User: The target is the respiratory-chain NADH dehydrogenase 24 Kd subunit protein from the Terrabacteria group, possibly one domain of it. How does this 93-residue minibinder sit on it?

Target: MVTITVCIGSGCHVRGARKIIEKIKQYIVDYDLDCNITLKGCFCQNLCNEGVIVKFNDLLVSGVTTENIISYVKKYVVNR

Starting design: SPHYTKKEKRIAKKAEKILKKVLKKNGFELKNVEVEIDGDDATIIIEFTRKGLNLGLNFPAKGISTEKSIIEFIRSLIKSGKMAERLDLFKPN

Modelled complex:
């Protein structure tokens, strides 16, 4: 089972993380990905990051954008 | 794999009862609540669904490890509107 965690620090922009979550959700729906995928938000107090941080289980990926998120999903969820 | 203590399970059941109503009010179906206590810190883990998707939220609660304080933390998230704000992350634009 792959758990995708989108981390939002106190200084991070919630709108950027929302856009990334929406892209992941759309990809899951469009490709009918039902192999034990769980999408989680994590709200870390007093953290400020310059990019959205996404975890695939325990693998941390920084600098995630709406333009690169799907390539990471393909790599760590679909083509794992 | 987590093996929760009797304390953690008891707190999770109490939290589930509290959280079920707010999740439903916000358009989600609550599926599970877990509480992990590690030393003086707790993490509240909620699992829920909407439109066939498995979703979750983790709430780190640093310096909060007693049943009373954990339940107060959860009630504070609800009262302040922060729970609804976090759930909104998973709603459509």
């Amino acid at each position: 089972m792959v758990t995708i965690t989108v981390c939002i620090g106190s200084g991070c922009h919630v709108r950027g993380a929302r856009k990334i979550i929406e892209k992941i959700k759309q990809y899951i729906v469009d490709y009918d990905l039902d192999c034990n995928i769980t999408l989680k938000g994590c709200f870390c107090q007093n953290l400020c990051n310059e990019g959205v941080i996404v975890k695939f289980n325990d693998l941390l990926v920084s600098g995630v954008t709406t333009e690169n998120i799907i390539s990471y999903v393909k790599k760590y969820v679909v083509n794992r | 794999s987590p093996h929760y203590t009797k304390k953690e399970k008891r707190i999770a059941k109490k939290a589930e009862k509290i959280l079920k109503k707010v999740l439903k009010k916000n358009g989600f179906e609550l599926k599970n609540v877990e509480v992990e206590i590690d030393g003086d810190d707790a993490t509240i883990i909620i699992e829920f669904t909407r439109k066939g998707l498995n979703l979750g939220l983790n709430f780190p609660a640093k310096g909060i490890s007693t049943e009373k304080s954990i339940i107060e933390f959860i009630r504070s998230l609800i009262k302040s509107g922060k729970m609804a704000e976090r759930l909104d992350l998973f709603k459509p634009n």

Reply: The binder's third strand runs along a target strand, with backbone hydrogen bonds from G56 and N58 to target L39 and G41. Binder L53 rests on a target helix, while D88, L89 and F90, in the binder's third helix, gather around target R18 and I21. All structures and binding effects here are computed, not measured.

User: What does D88E do to the binder?

Reply: Predicted affinity decreases. D88 forms a salt bridge and a backbone hydrogen bond with target R18, whereas the variant cannot be placed reliably. Glutamate keeps the charge but adds a carbon, so its reach may suit this spot less well.

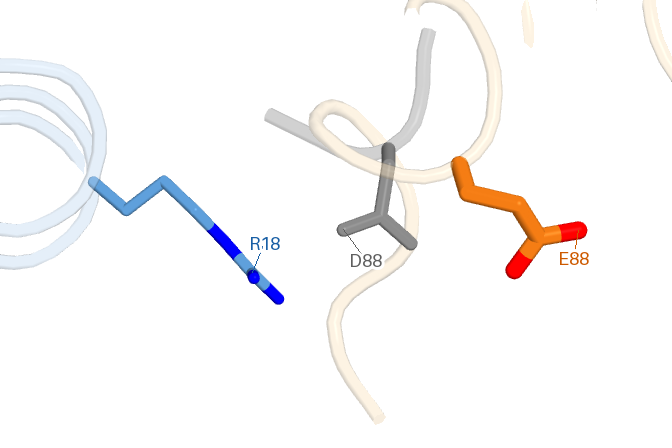
D88E beside target R18, with the old side chain gray, the new one orange and target residues blue. These views use one predicted model apiece and draw its polar contacts as dashes; the text goes by what most predictions agree on, which may be fewer bonds.

User: And P60V?

Reply: This is expected to be a weaker binder. P60, in the third strand, only grazes target F43, and the valine variant has no dependable pose. Proline's restriction of the backbone may matter more than that light contact.

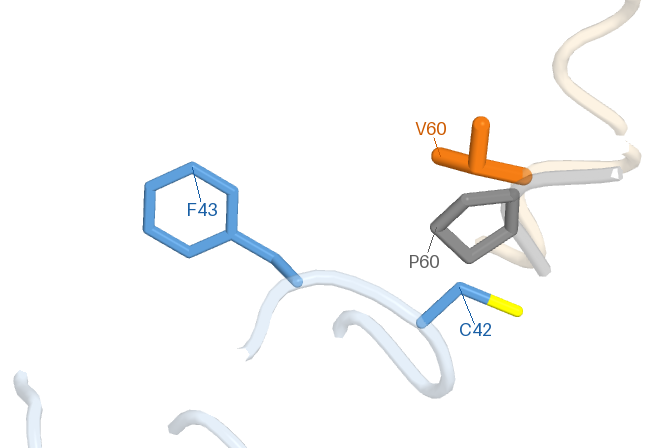
P60V with target C42 and F43.

User: What about L89P?

Reply: It is expected to reduce affinity. L89 lies against target V14 and R18, and with proline the binding arrangement is uncertain. Proline lacks both leucine's reach and a backbone NH, so it could disturb the packing and the helix together.

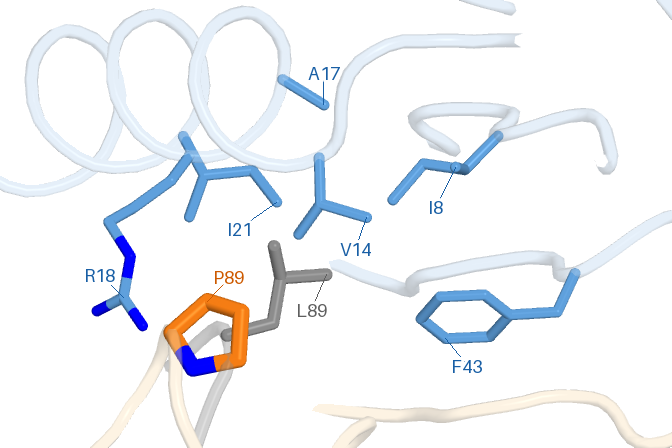
L89P overlaid on the earlier design's pose, with target I8, V14, A17, R18, I21 and F43.

User: How does L53E fare?

Reply: Predicted affinity falls. L53 reaches from the third strand to K25, I28 and V29 on the target helix. No clear pose emerges with glutamate, whose charge probably suits this largely nonpolar patch poorly despite the lysine.

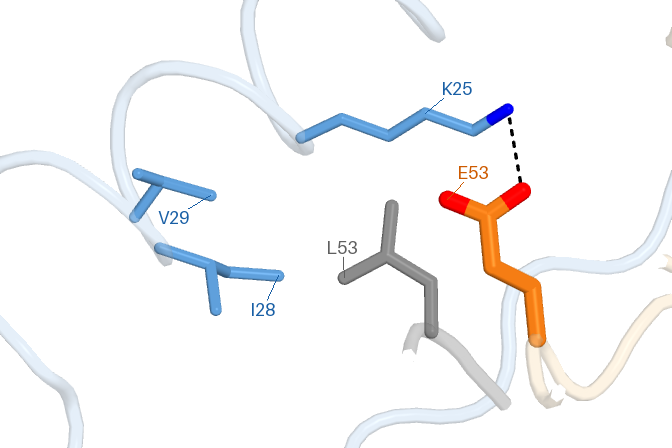
L53E with target K25, I28 and V29.

User: What happens with L89V?

Reply: A weaker binder is expected. Valine stays hydrophobic, but it is shorter and less comfortable in a helix. It may fail to reproduce leucine's packing on target V14 and R18, though the modelled complex is too uncertain to tell.

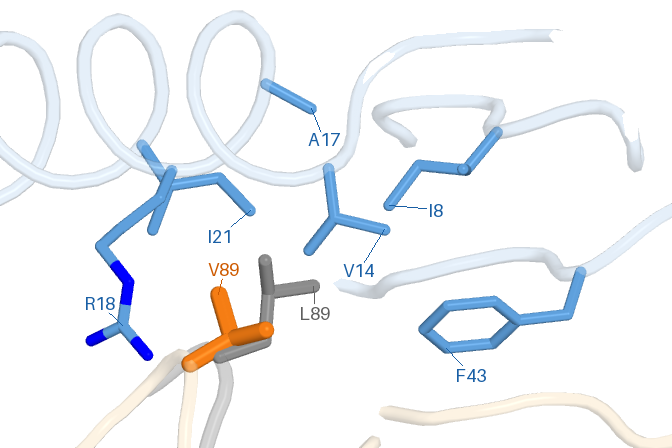
L89V overlaid on the earlier design's pose, with target I8, V14, A17, R18, I21 and F43.

User: And G56Y?

Reply: Predicted affinity decreases. G56 pairs its backbone with target L39, and the variant has no settled placement. An aromatic ring where there was no side chain could crowd the paired strands.

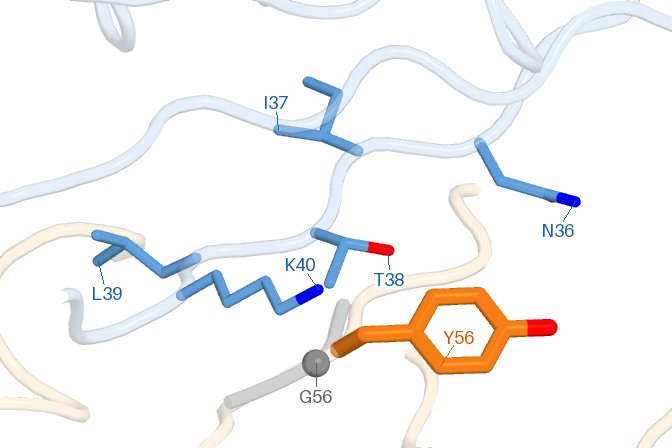
G56Y beside target residues N36 through K40.

User: What does P92Y do?

Reply: The substitution is expected to reduce affinity. P92, in the binder's tail, brushes target R18, E22 and K25. Those faint contacts explain little, and the tyrosine variant offers no trustworthy pose for comparison.

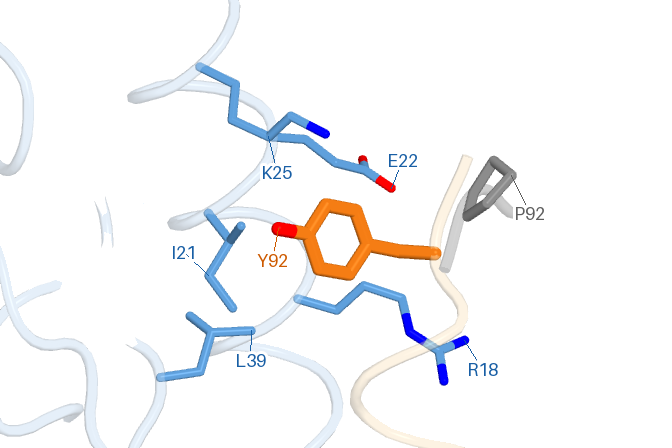
P92Y with target R18, I21, E22, K25 and L39.

User: What about K91E?

Reply: Predicted affinity increases greatly, and this becomes the parent sequence, on which subsequent variants are built. In the tail, K91 makes a backbone hydrogen bond to target R18, while E91 merely skims target K25. The gains appear on the binder's third strand: N54 hydrogen-bonds to the backbone of target D34 and meets target T38, and N58 hydrogen-bonds to target K40. A negative charge may suit the basic surroundings, but the local contacts do not explain so large an effect.

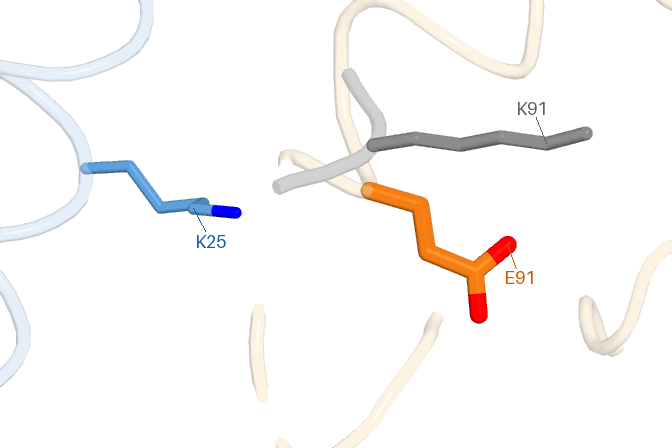
K91E with target K25.

User: How does L55F compare with that parent sequence?

Reply: It is expected to be a much weaker binder. L55 has only marginal contact with target T38 and L39, and the variant lacks a reliable pose. The bulkier ring might interfere with the close approach of the strands.

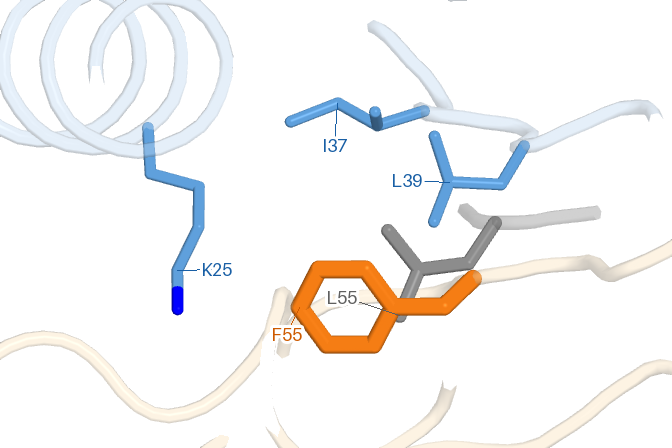
L55F with target K25, I37 and L39.

User: And N54I?

Reply: Predicted affinity drops sharply. N54 bonds to the target backbone at D34 and L39 and rests against target T38. The variant's placement is unresolved, but isoleucine cannot make side-chain hydrogen bonds, which suggests that the amide helps anchor this end of the strand.

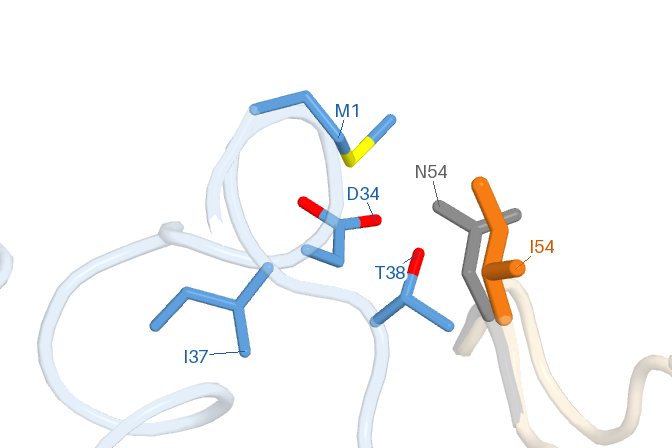
N54I with target M1, D34, I37 and T38.

User: What happens with F90M?

Reply: It is expected to reduce affinity greatly. F90 nestles against target I21, L39 and K40, and its backbone bonds to target K25. Methionine yields no convincing pose, perhaps because a flexible chain fills the space between the target's helix and strand less well than a ring.

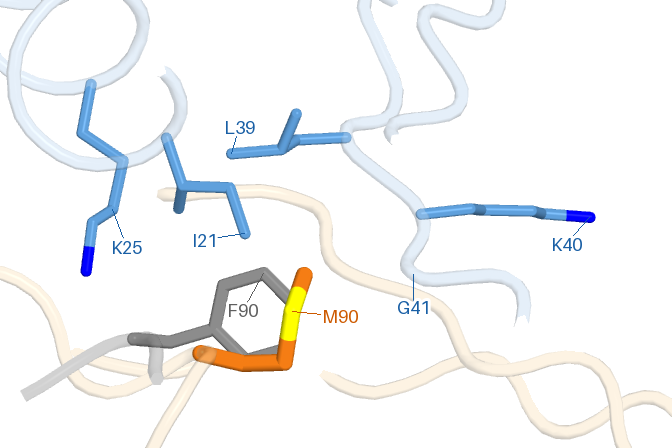
F90M with target I21, K25, L39, K40 and G41.

User: What about L89I?

Reply: Predicted affinity decreases steeply. In the parent sequence, L89 touches target R18, I21 and F43, whereas isoleucine meets target I8 instead. Binder L57 also loses its packing on target F43, and binder N54 and N58 lose their hydrogen bonds to target D34 and K40. Moving the side chain's branch point seems enough to unsettle the wider interface.

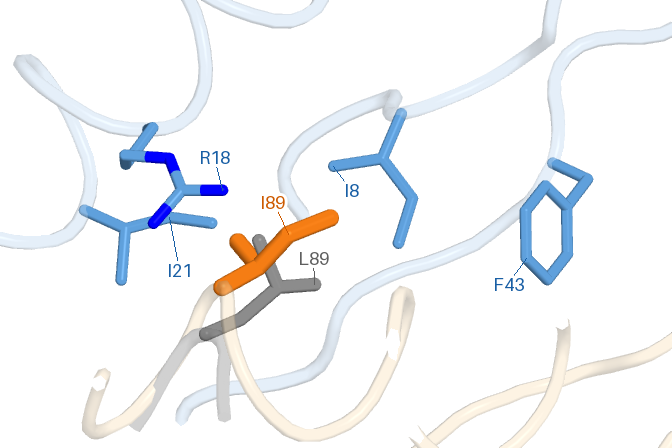
L89I with target I8, R18, I21 and F43.

User: How does E47Q fare?

Reply: This variant is expected to bind more weakly. E47, in the second strand, lightly touches target K40, while glutamine keeps no consistent target contact. The two are similar in size, so lost attraction to the lysine is a plausible cause.

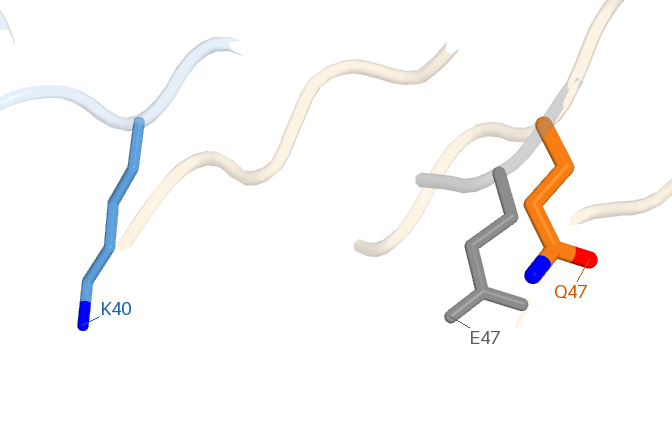
E47Q with target K40.

User: And L53Y?

Reply: A large decrease in affinity is predicted. Leucine fits against target K25, I28 and V29, but tyrosine leaves the pose in doubt. Taken with L53E, this suggests that the patch prefers a nonpolar side chain of moderate size.

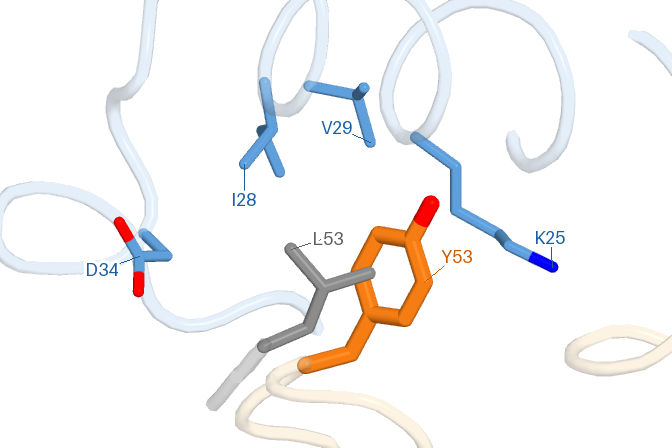
L53Y with target K25, I28, V29 and D34.

User: What does G56Q do?

Reply: It is expected to give a far weaker binder. G56 now pairs with the backbone of both target L39 and G41, and no credible pose appears with glutamine. As with tyrosine, there may be too little room for the side chain.

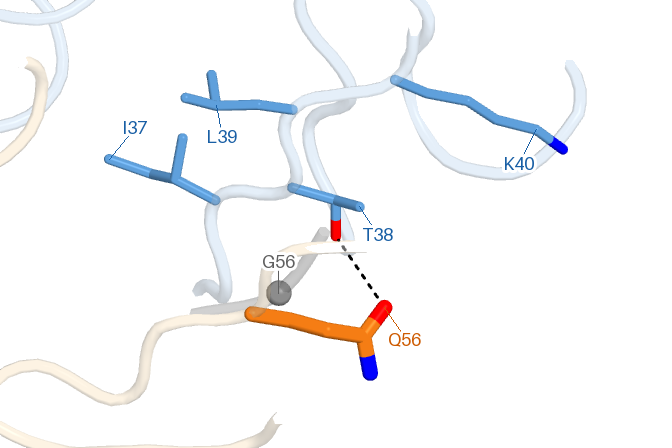
G56Q with target I37, T38, L39 and K40.

User: What about I45D?

Reply: It is expected to enhance affinity, and it joins K91E in the parent sequence. I45, in the second strand, hardly reaches target K40, whereas aspartate forms a salt bridge with it. Binder E47 also settles against that lysine, although binder N58 loses its hydrogen bond to it. The charge pairing probably outweighs that loss.

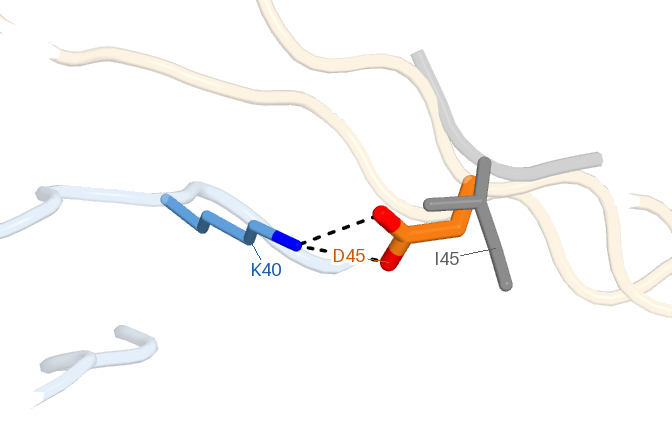
I45D with target K40.

User: What happens with F59P?

Reply: Predicted affinity falls substantially. Both side chains contact target F43, but binder N58 loses its backbone bond to that residue and its packing on target C42, and binder E47 comes off target K40. New contacts from binder L53, L55 and R86 to target I28, L39 and I8, respectively, apparently do not compensate. Proline likely distorts the strand pairing.

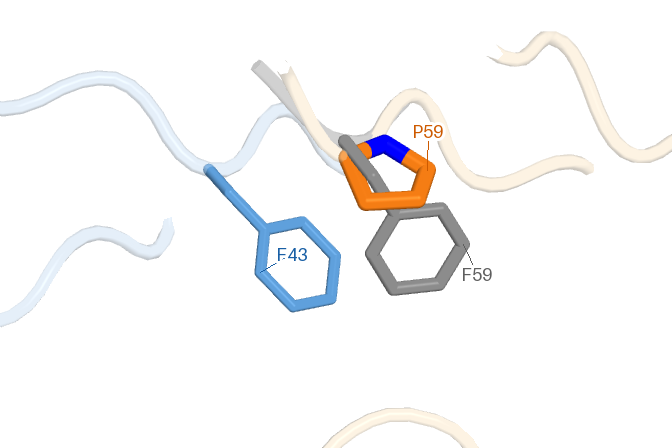
F59P with target F43.

User: And N58I?

Reply: A stronger binder is expected, so the substitution enters the parent sequence. Isoleucine keeps asparagine's backbone bonds to target G41 and F43 and its contact with target C42, and adds packing on target K40. It favors strands and may sit well against the lysine's hydrocarbon stem.

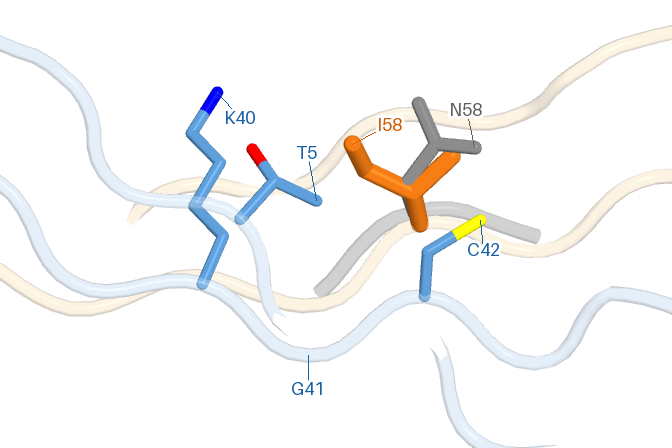
N58I with target T5, K40, G41 and C42.

User: How does E91K fare?

Reply: Predicted affinity is essentially unchanged, and the parent sequence keeps E91. Here glutamate makes a backbone hydrogen bond to target K25, which lysine only brushes. The earlier benefit of K91E therefore seems to depend on context, perhaps because D45 and I58 now hold the interface well enough without it.

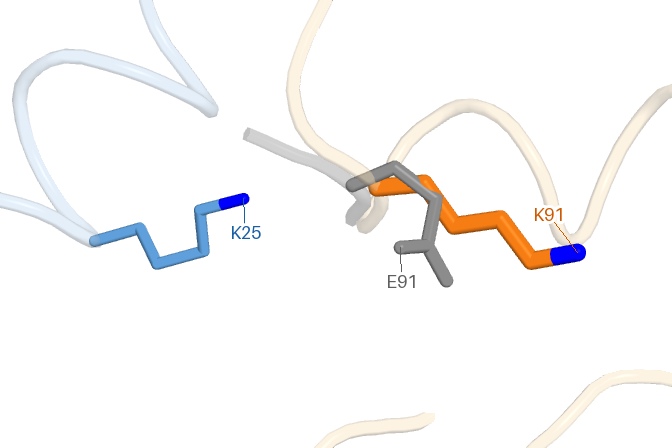
E91K with target K25.

User: Which design is best overall, and what does this target want from a binder?

Reply: The best is I45D+N58I+K91E, which is expected to be a much stronger binder than the start and has a confidently predicted interface.

Final design: SPHYTKKEKRIAKKAEKILKKVLKKNGFELKNVEVEIDGDDATIDIEFTRKGLNLGLIFPAKGISTEKSIIEFIRSLIKSGKMAERLDLFEPN

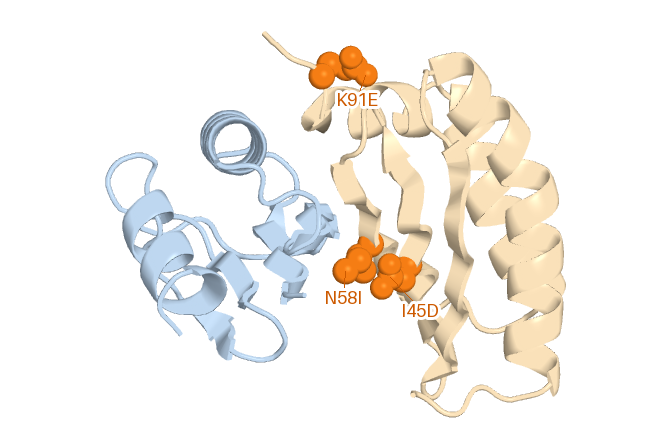
The final complex, with the target pale blue, the binder pale orange and side chains that differ from the start as orange spheres.

The predictions favor a binder strand whose backbone pairs with target L39, G41 and F43. Along it, they prefer a hydrogen-bonding asparagine at 54, glycine at 56 and a nonpolar isoleucine at 58, with F59 and P60 against target F43. On the neighboring binder strand, acidic side chains at 45 and 47 form salt bridges with target K40.

They also favor closely fitted hydrophobic groups: leucine at 53 on the target helix, leucine at 89 among target I8, R18, I21 and F43, and phenylalanine at 90 between the target's helix and strand. Binder D88 and P92 are preferred to the replacements tried, while position 91 accepts glutamate or lysine once D45 and I58 are present.

The predictions disfavor added bulk at 55 or 56, proline at 59 or 89, charge or a large ring at 53, and loss of the charge at 47. Even substitutions as conservative as L89I and F90M carry a large predicted cost, so shape appears to matter as well as hydrophobicity.